# A nanobody against a putative pterin-4-alpha-carbinolamine dehydratase

The target was a putative pterin-4-alpha-carbinolamine dehydratase from Sinorhizobium fredii. The site comprised a helix near its N-terminus, the acidic loop that follows, and parts of the adjoining strands.

Target sequence: MRPEKLDAEAIAEQLHRMEGWVLAEDGASIWKAFRFRNFAEAFSFMTQCALAAEKLNHHPEWFNVYNKVDVTLSTHDASGLTELDFKLAAKMDQAAAGRMPDHLK

Starting nanobody: DVQLVESGGGLVQAGGSLRLSCAASGFTLSDHSTYWGRQAPGKGREWVSFIMRKNGAPAYASSVKGRFTISRDNAKNTLYLQMNNLKPEDTALYYCAKVSQDKRFISVSWGQGTQVTVSS

Folding the sequences together gives this model.
């Protein structure tokens, strides 16, 4: 089952329902900066996200330094964004809930 | 220096109209995808509309489609949001943004925002 590339309208609707995700300049990926109290919380977040990504068979490109996790989601086979990118984004937001203090957003 | 300055907000009755402006300096709007977002009291930021860098195609969230129109005046380097048939739920701080990407490095330049308040 291969998800279809989303058009601009579908992307706008998905982004509207989400908080803090940013459409990249080329329209082909979404990005979010997650910030945590410390490394243990950042790694705990990444661990939970990794399990979700494996279940979806859809994986992020991400970068971690200490309490910072920058995430980029895209679907390479579609040369753009698909429903899977937004499904994983939602799982990442769920994993971050209660781990991202308001003052670090 | 990249700068985005929003204006045109204010108090308006439900059903009314406002036109927001976002004056850009330090970069050329047409070279970037540019966005309008909003933040209502006690809520997170949400994207409302954007124009993609390439052919300038606009896109809208379903809650504002048909009521809001995003446009760009390249000669004035200004992004606009025409808001018609405003509803109380449209009350928010409205801001424009530009996203720059260099490989995996993404940066977002935000304006300070302009308040829109829609009375019932």
């Amino acid at each position: 089952m291969r998800p279809e590339k989303l058009d601009a309208e579908a992307i706008a609707e998905q982004l509207h329902r989400m908080e803090g995700w940013v459409l990249a300049e080329d329209g082909a990926s979404i990005w979010k900066a997650f910030r945590f109290r410390n490394f243990a919380e950042a790694f705990s977040f990444m661990t939970q996200c990794a399990l979700a990504a494996e279940k979806l068979n859809h994986h992020p490109e991400w970068f971690n330094v200490y309490n910072k996790v920058d995430v980029t989601l895209s679907t390479h086979d579609a040369s753009g964004l698909t429903e899977l990118d937004f499904k994983l984004a939602a799982k990442m937001d769920q994993a971050a809930a209660g781990r991202m203090p308001d003052h670090l957003k | 220096d990249v700068q985005l300055v929003e204006s045109g907000g204010g108090l308006v009755q439900a059903g009314g109209s406002l036109r927001l402006s976002c004056a850009a300096s330090g970069f050329t709007l047409s070279d970037h995808s540019t966005y309008w977002g909003r933040q209502a009291p006690g809520k997170g930021r949400e994207w409302v509309s954007f124009i993609m860098r390439k052919n300038g195609a606009p896109a809208y969230a379903s809650s504002v489609k048909g009521r809001f129109t995003i446009s760009r005046d390249n000669a004035k380097n200004t992004l606009y949001l025409q808001m018609n048939n405003l509803k109380p739920e449209d009350t928010a701080l409205y801001y424009c943004a530009k996203v720059s990407q260099d490989k995996r490095f993404i940066s977002v330049s935000w304006g300070q925002g302009t308040q829109v308040t829609v009375s019932s």

All structures here were computed rather than measured, so every effect on binding is a prediction. Each variant was built on the best design so far, called the template, and compared with it. Numbering runs sequentially along each chain and follows no antibody scheme.

## The CDRs along the acidic loop

M52L changed a CDR2 methionine that lay against target Leu23. The variant ranked slightly higher and became the template. Leucine kept the Leu23 contact and also reached target Gly27, so its branched, less flexible side chain may have fitted the loop a little better.

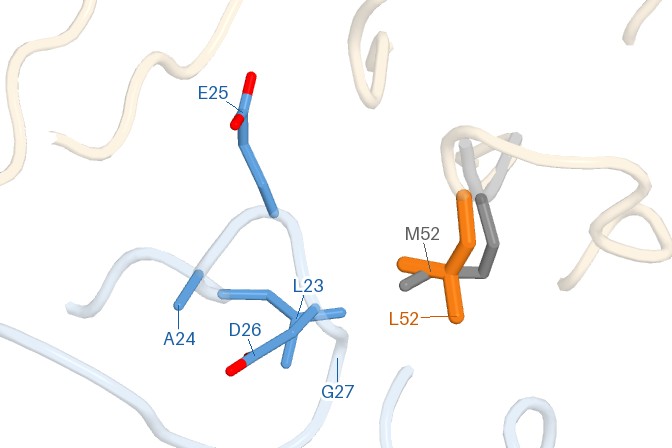
M52L, with the old side chain in gray, the new one in orange and target residues Leu23 to Gly27 in blue. In every panel, a dashed line is a polar contact in that particular model; only those that persist from model to model count as bonds in the text.

Q101E put a negative charge on a CDR3 position where glutamine had rested on target Glu25 and hydrogen-bonded to its backbone. The ranking held about level, and the template stayed. Glutamate kept both interactions and added target Ala24, but sat close to target Asp26. Binder His32 and Ser33 gained contacts with Glu25, while binder Trp47 traded target Leu15 and Trp21 for Ala12. In this pose, repulsion from Asp26 may have offset the gains.

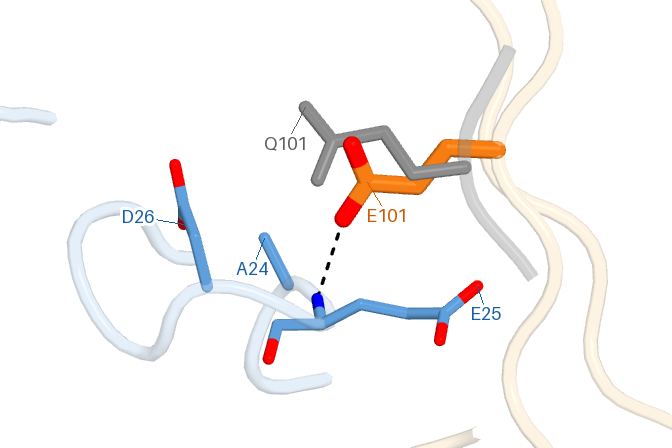
Q101E beside target Ala24, Glu25 and Asp26.

H32Y, D102S, F105W and I106R came together. In the binder, His32 had hydrogen-bonded to target Glu25 and Ile106 had leaned on target Ala24 and Trp31, while Asp102 and Phe105 had no lasting contact. By the model, this variant was less likely to bind. Its placement on the target was uncertain, and the loss could not be assigned to any one change.

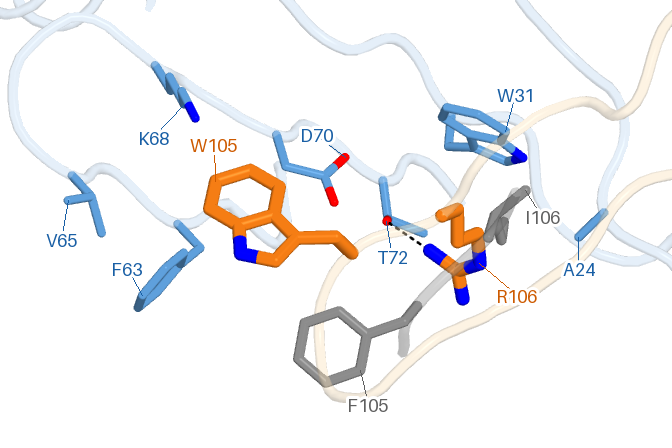
I106R and F105W, with target residues including Ala24, Trp31, Phe63 and Thr72.

S100R replaced a small CDR3 serine that only grazed target Glu25. It ranked slightly lower. No reliable pose emerged to show whether arginine reached the acidic loop, but its bulk may have outweighed any attraction.

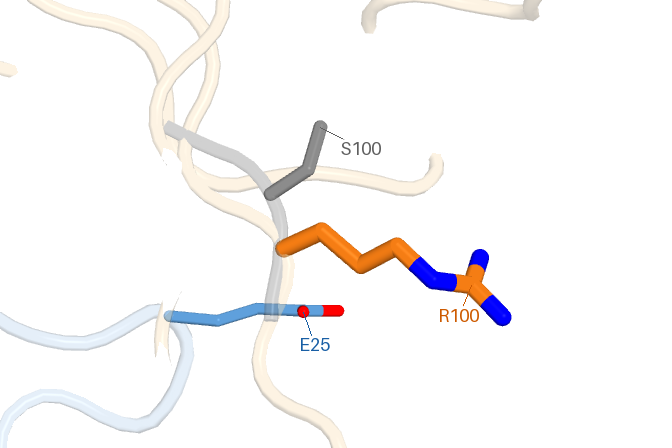
S100R near target Glu25.

## CDR3 over target Val22

V99K introduced lysine where binder Val99 had made a hydrophobic contact with target Val22. The model judged the variant far less likely to bind and could not place it with confidence. A plausible cause was the cost of stripping water from a charged group against a nonpolar surface.

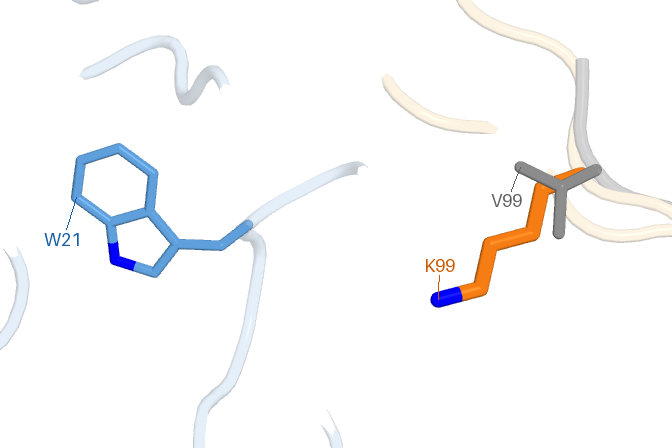
V99K near target Trp21, with the old binder laid onto the new pose.

V99N exchanged the same valine, the partner of target Val22, for a neutral amide of similar size. This variant ranked lower, with no dependable pose. The loss was milder than with lysine, suggesting that polarity alone was costly here and that charge or length added to the cost.

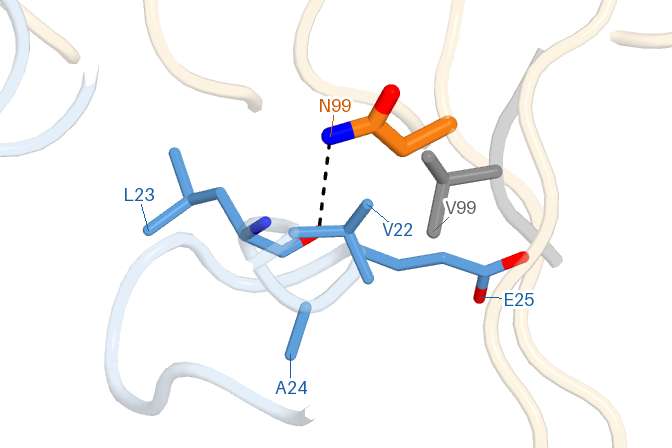
V99N with target Val22 to Glu25.

Another variant combined Y35A, R53H, V99Y and V108I. Binder Tyr35 had lain against target Leu23 and hydrogen-bonded to its backbone, binder Arg53 had formed a salt bridge with target Glu25, and both valines had touched target Val22. The combination ranked far lower, and its binding mode was unresolved. Disturbing several polar and hydrophobic contacts at once probably mattered, though the effects could not be separated.

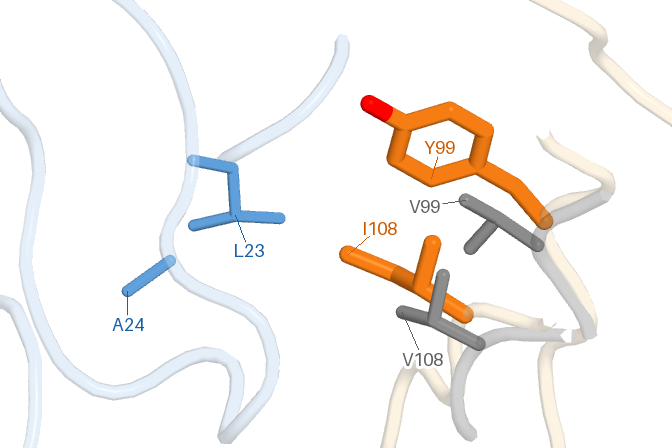
V99Y and V108I near target Leu23 and Ala24, with the old binder superimposed on the new pose.

## The rim around target Glu25 to Gly27

L52F placed an aromatic ring where the template's leucine met target Leu23 and Gly27. Binding became less likely, by the model, and leucine was retained. Without a trustworthy pose the reason remained an inference: a rigid ring may have been too broad for a space that accepted methionine and leucine.

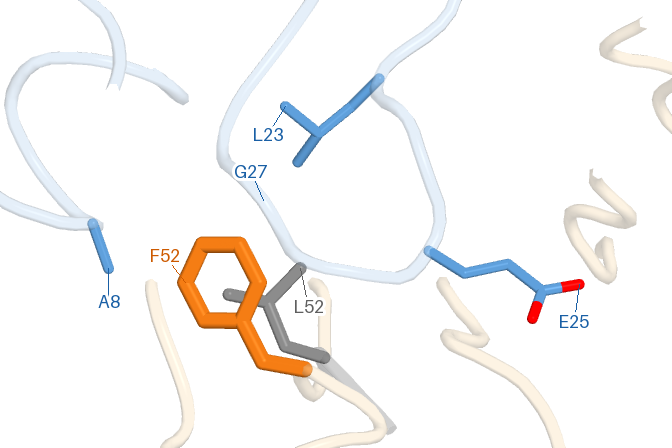
L52F with target Ala8, Leu23, Glu25 and Gly27.

S100T added a methyl group to the binder serine that skimmed target Glu25. The ranking was essentially unchanged, so the template was kept. Threonine touched Glu25 just as lightly. Elsewhere, binder Trp47 moved from target Leu15 to Val22, and binder Phe105 met target Phe63. The position appeared to tolerate either small hydroxyl side chain.

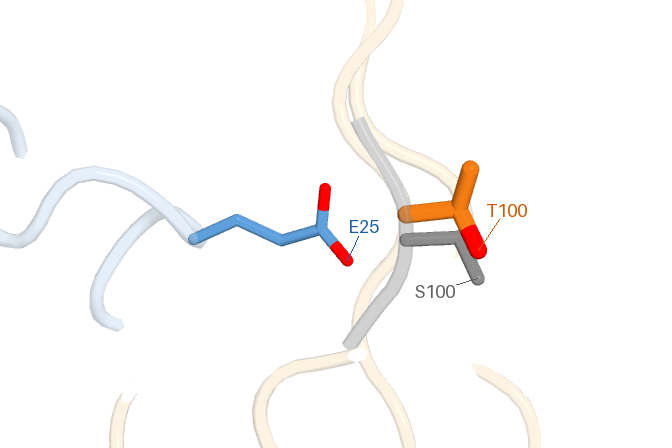
S100T next to target Glu25.

H32Y, now alone, replaced the CDR1 histidine that hydrogen-bonded to target Glu25. The variant was about as likely to bind, by the model, and was not adopted. Tyrosine only brushed Glu25, and binder Trp47 gave up target Leu15 and Trp21 for Ala12. The histidine's hydrogen bond therefore seemed dispensable, and H32Y by itself did not explain the earlier combined loss.

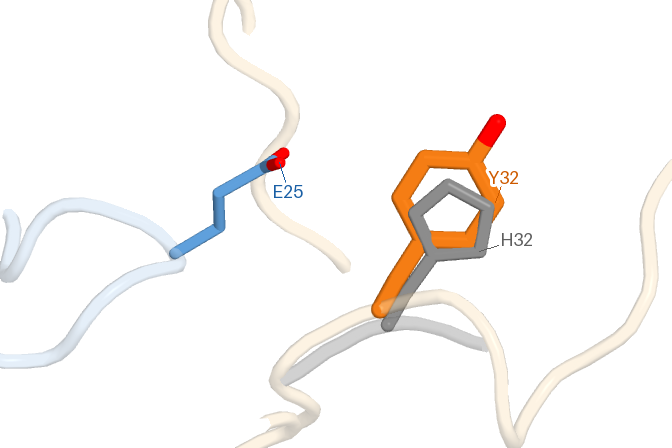
H32Y beside target Glu25.

K54I substituted isoleucine for a CDR2 lysine that had no persistent contact with the target. It ranked higher and joined Leu52 in the template. Isoleucine settled against target Asp26, and binder Trp47 gained contact with target Val22. Although lysine might seem the natural partner for an acidic loop, a compact side chain packed against it probably offered more than a mobile, unpaired charge.

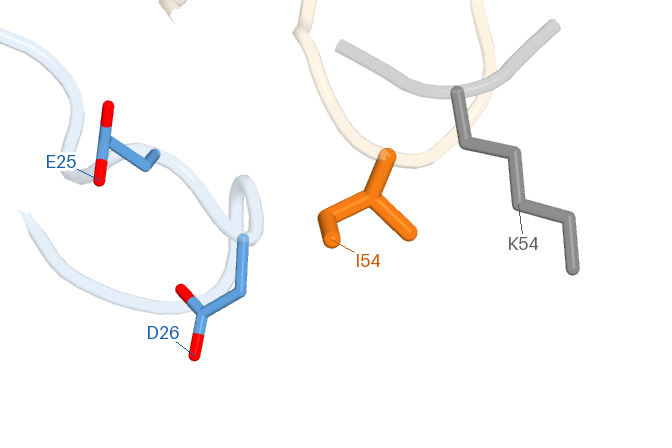
K54I with target Glu25 and Asp26.

## Where the loop meets target Trp31

P58I, Q101E, F105E and I106R were applied together. Binder Gln101 had rested on target Glu25 and binder Ile106 on target Ala24 and Trp31, whereas the proline and phenylalanine had no steady partner. The variant ranked about the same and was set aside.

Glu101 lay against target Ala24 and Glu25 and hydrogen-bonded to Trp31 and the Glu25 backbone. Arg106 stayed on Trp31 and added a hydrogen bond to target Thr72. The pose shifted, bringing binder Val99 to Trp31 and binder Arg104 to target Phe63. However, binder Arg53 lost its salt bridge to Glu25 and binder Trp47 left Val22, which may have cancelled the gains.

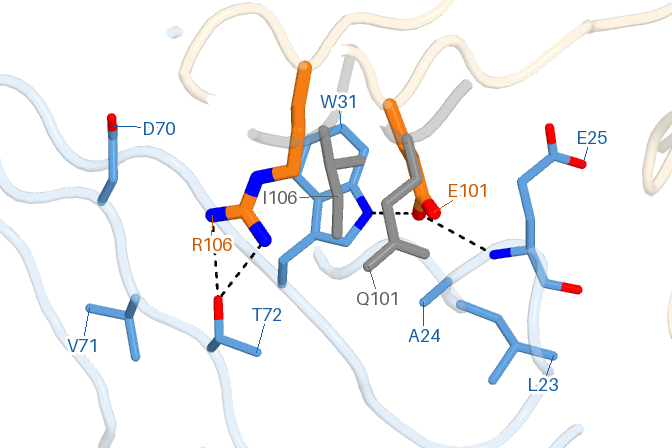
Q101E and I106R, with target residues including Ala24, Glu25, Trp31 and Thr72.

Q101E and I106R were next combined with L29V and S100T. The glutamine and isoleucine had the same starting contacts with target Glu25, Ala24 and Trp31. Binder Leu29 had no stable contact, and binder Ser100 scarcely reached Glu25. This variant ranked far higher, and all four changes entered the template.

Glu101 and Arg106 repeated their interactions from the previous variant, including the hydrogen bonds to target Trp31 and Thr72, and binder His32 again packed against Glu25. Neither Val29 nor Thr100 held a contact. Glutamate can accept a hydrogen bond from an indole, and arginine can lie along the ring while reaching a hydroxyl, so the pair plausibly suited this surface. Yet the same pair had just brought no net gain, so its contacts alone did not explain the result. The accompanying changes probably mattered too.

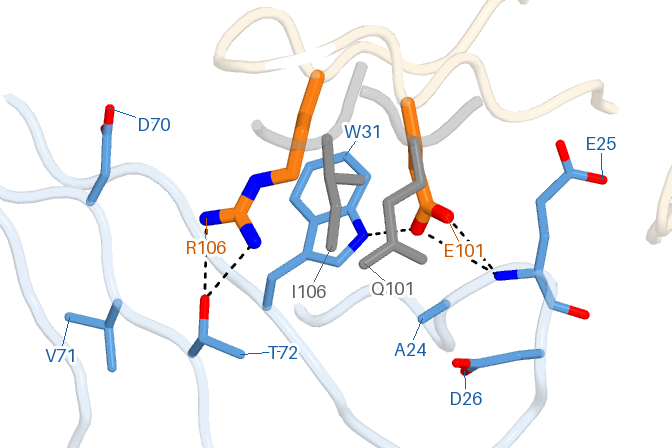
Q101E and I106R, with target residues including Glu25, Asp26, Trp31 and Thr72.

L52T, R53T, V99L and E101R altered both CDR2 and CDR3. Binder Leu52 had touched target Gly27, Arg53 had grazed target Glu25 and Asp26, and Val99 had sat against target Val22, Glu25 and Trp31. Binder Glu101 had linked the Glu25 backbone to Trp31. By the model, the variant was far less likely to bind, and it had no convincing pose. Arginine could not have accepted the Trp31 hydrogen bond, and leucine may have crowded position 99, but neither effect was isolated.

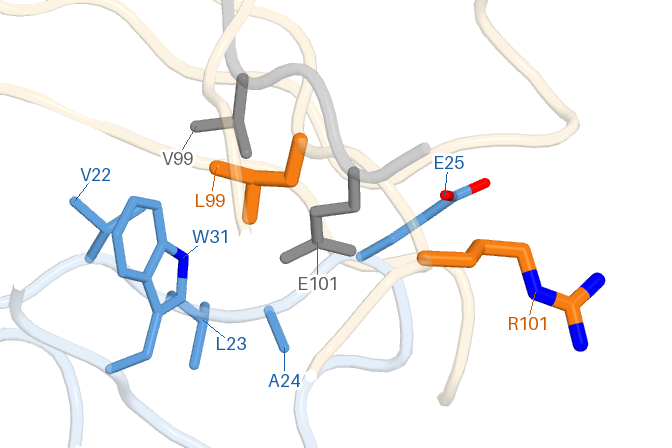
V99L and E101R with target Val22 to Glu25 and Trp31.

H32Y was then joined by three reversions, I54K, T100S and E101Q. Binder His32 had hydrogen-bonded to target Glu25, Ile54 had lain on target Asp26, and Glu101 had engaged target Ala24, Glu25 and Trp31. The threonine had no regular partner. The variant ranked far lower and could not be placed reliably. Losing Ile54 probably contributed, given its earlier benefit alone, and losing Glu101 may have too.

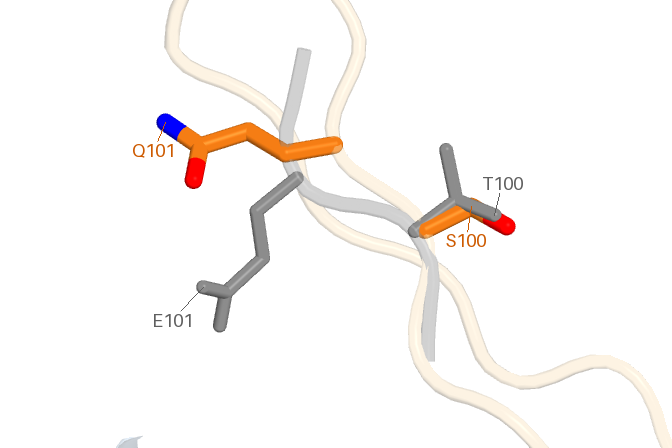
E101Q and T100S, with the old binder laid onto the new pose and no target residue close enough to draw.

## The whole interface

The best design carried L29V, M52L, K54I, S100T, Q101E and I106R. It ranked far higher than the starting nanobody, although confidence in its predicted interface was only moderate.

Final nanobody: DVQLVESGGGLVQAGGSLRLSCAASGFTVSDHSTYWGRQAPGKGREWVSFILRINGAPAYASSVKGRFTISRDNAKNTLYLQMNNLKPEDTALYYCAKVTEDKRFRSVSWGQGTQVTVSS

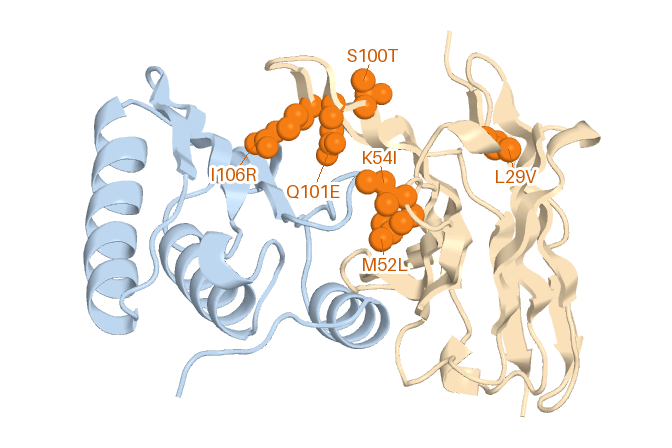
The final complex, with the target in pale blue, the binder in pale orange and the side chains that differ from the start as orange spheres.

The predictions favored a binder that covered helix, loop and strands together. On the helix, binder Phe50 met target Ala8, Ile11 and Ala12, Ser62 hydrogen-bonded to target Glu13, and Lys65 paired with target Glu9. Binder Tyr35 and Trp47 hydrogen-bonded to the loop backbone. None of these was varied alone, so their importance was inferred from contacts.

Along the loop, the predictions favored aliphatic side chains despite the target's acidity: valine at 99 over target Val22, leucine at 52 by target Gly27, and isoleucine at 54 on target Asp26. Toward the strands, they favored glutamate at 101 and arginine at 106 for target Trp31 and Thr72, though a gain appeared only alongside binder Val29 and Thr100. They disfavored lysine or asparagine at 99, phenylalanine at 52 and, mildly, arginine at 100. Neither single change that added positive charge near this acidic loop improved predicted binding.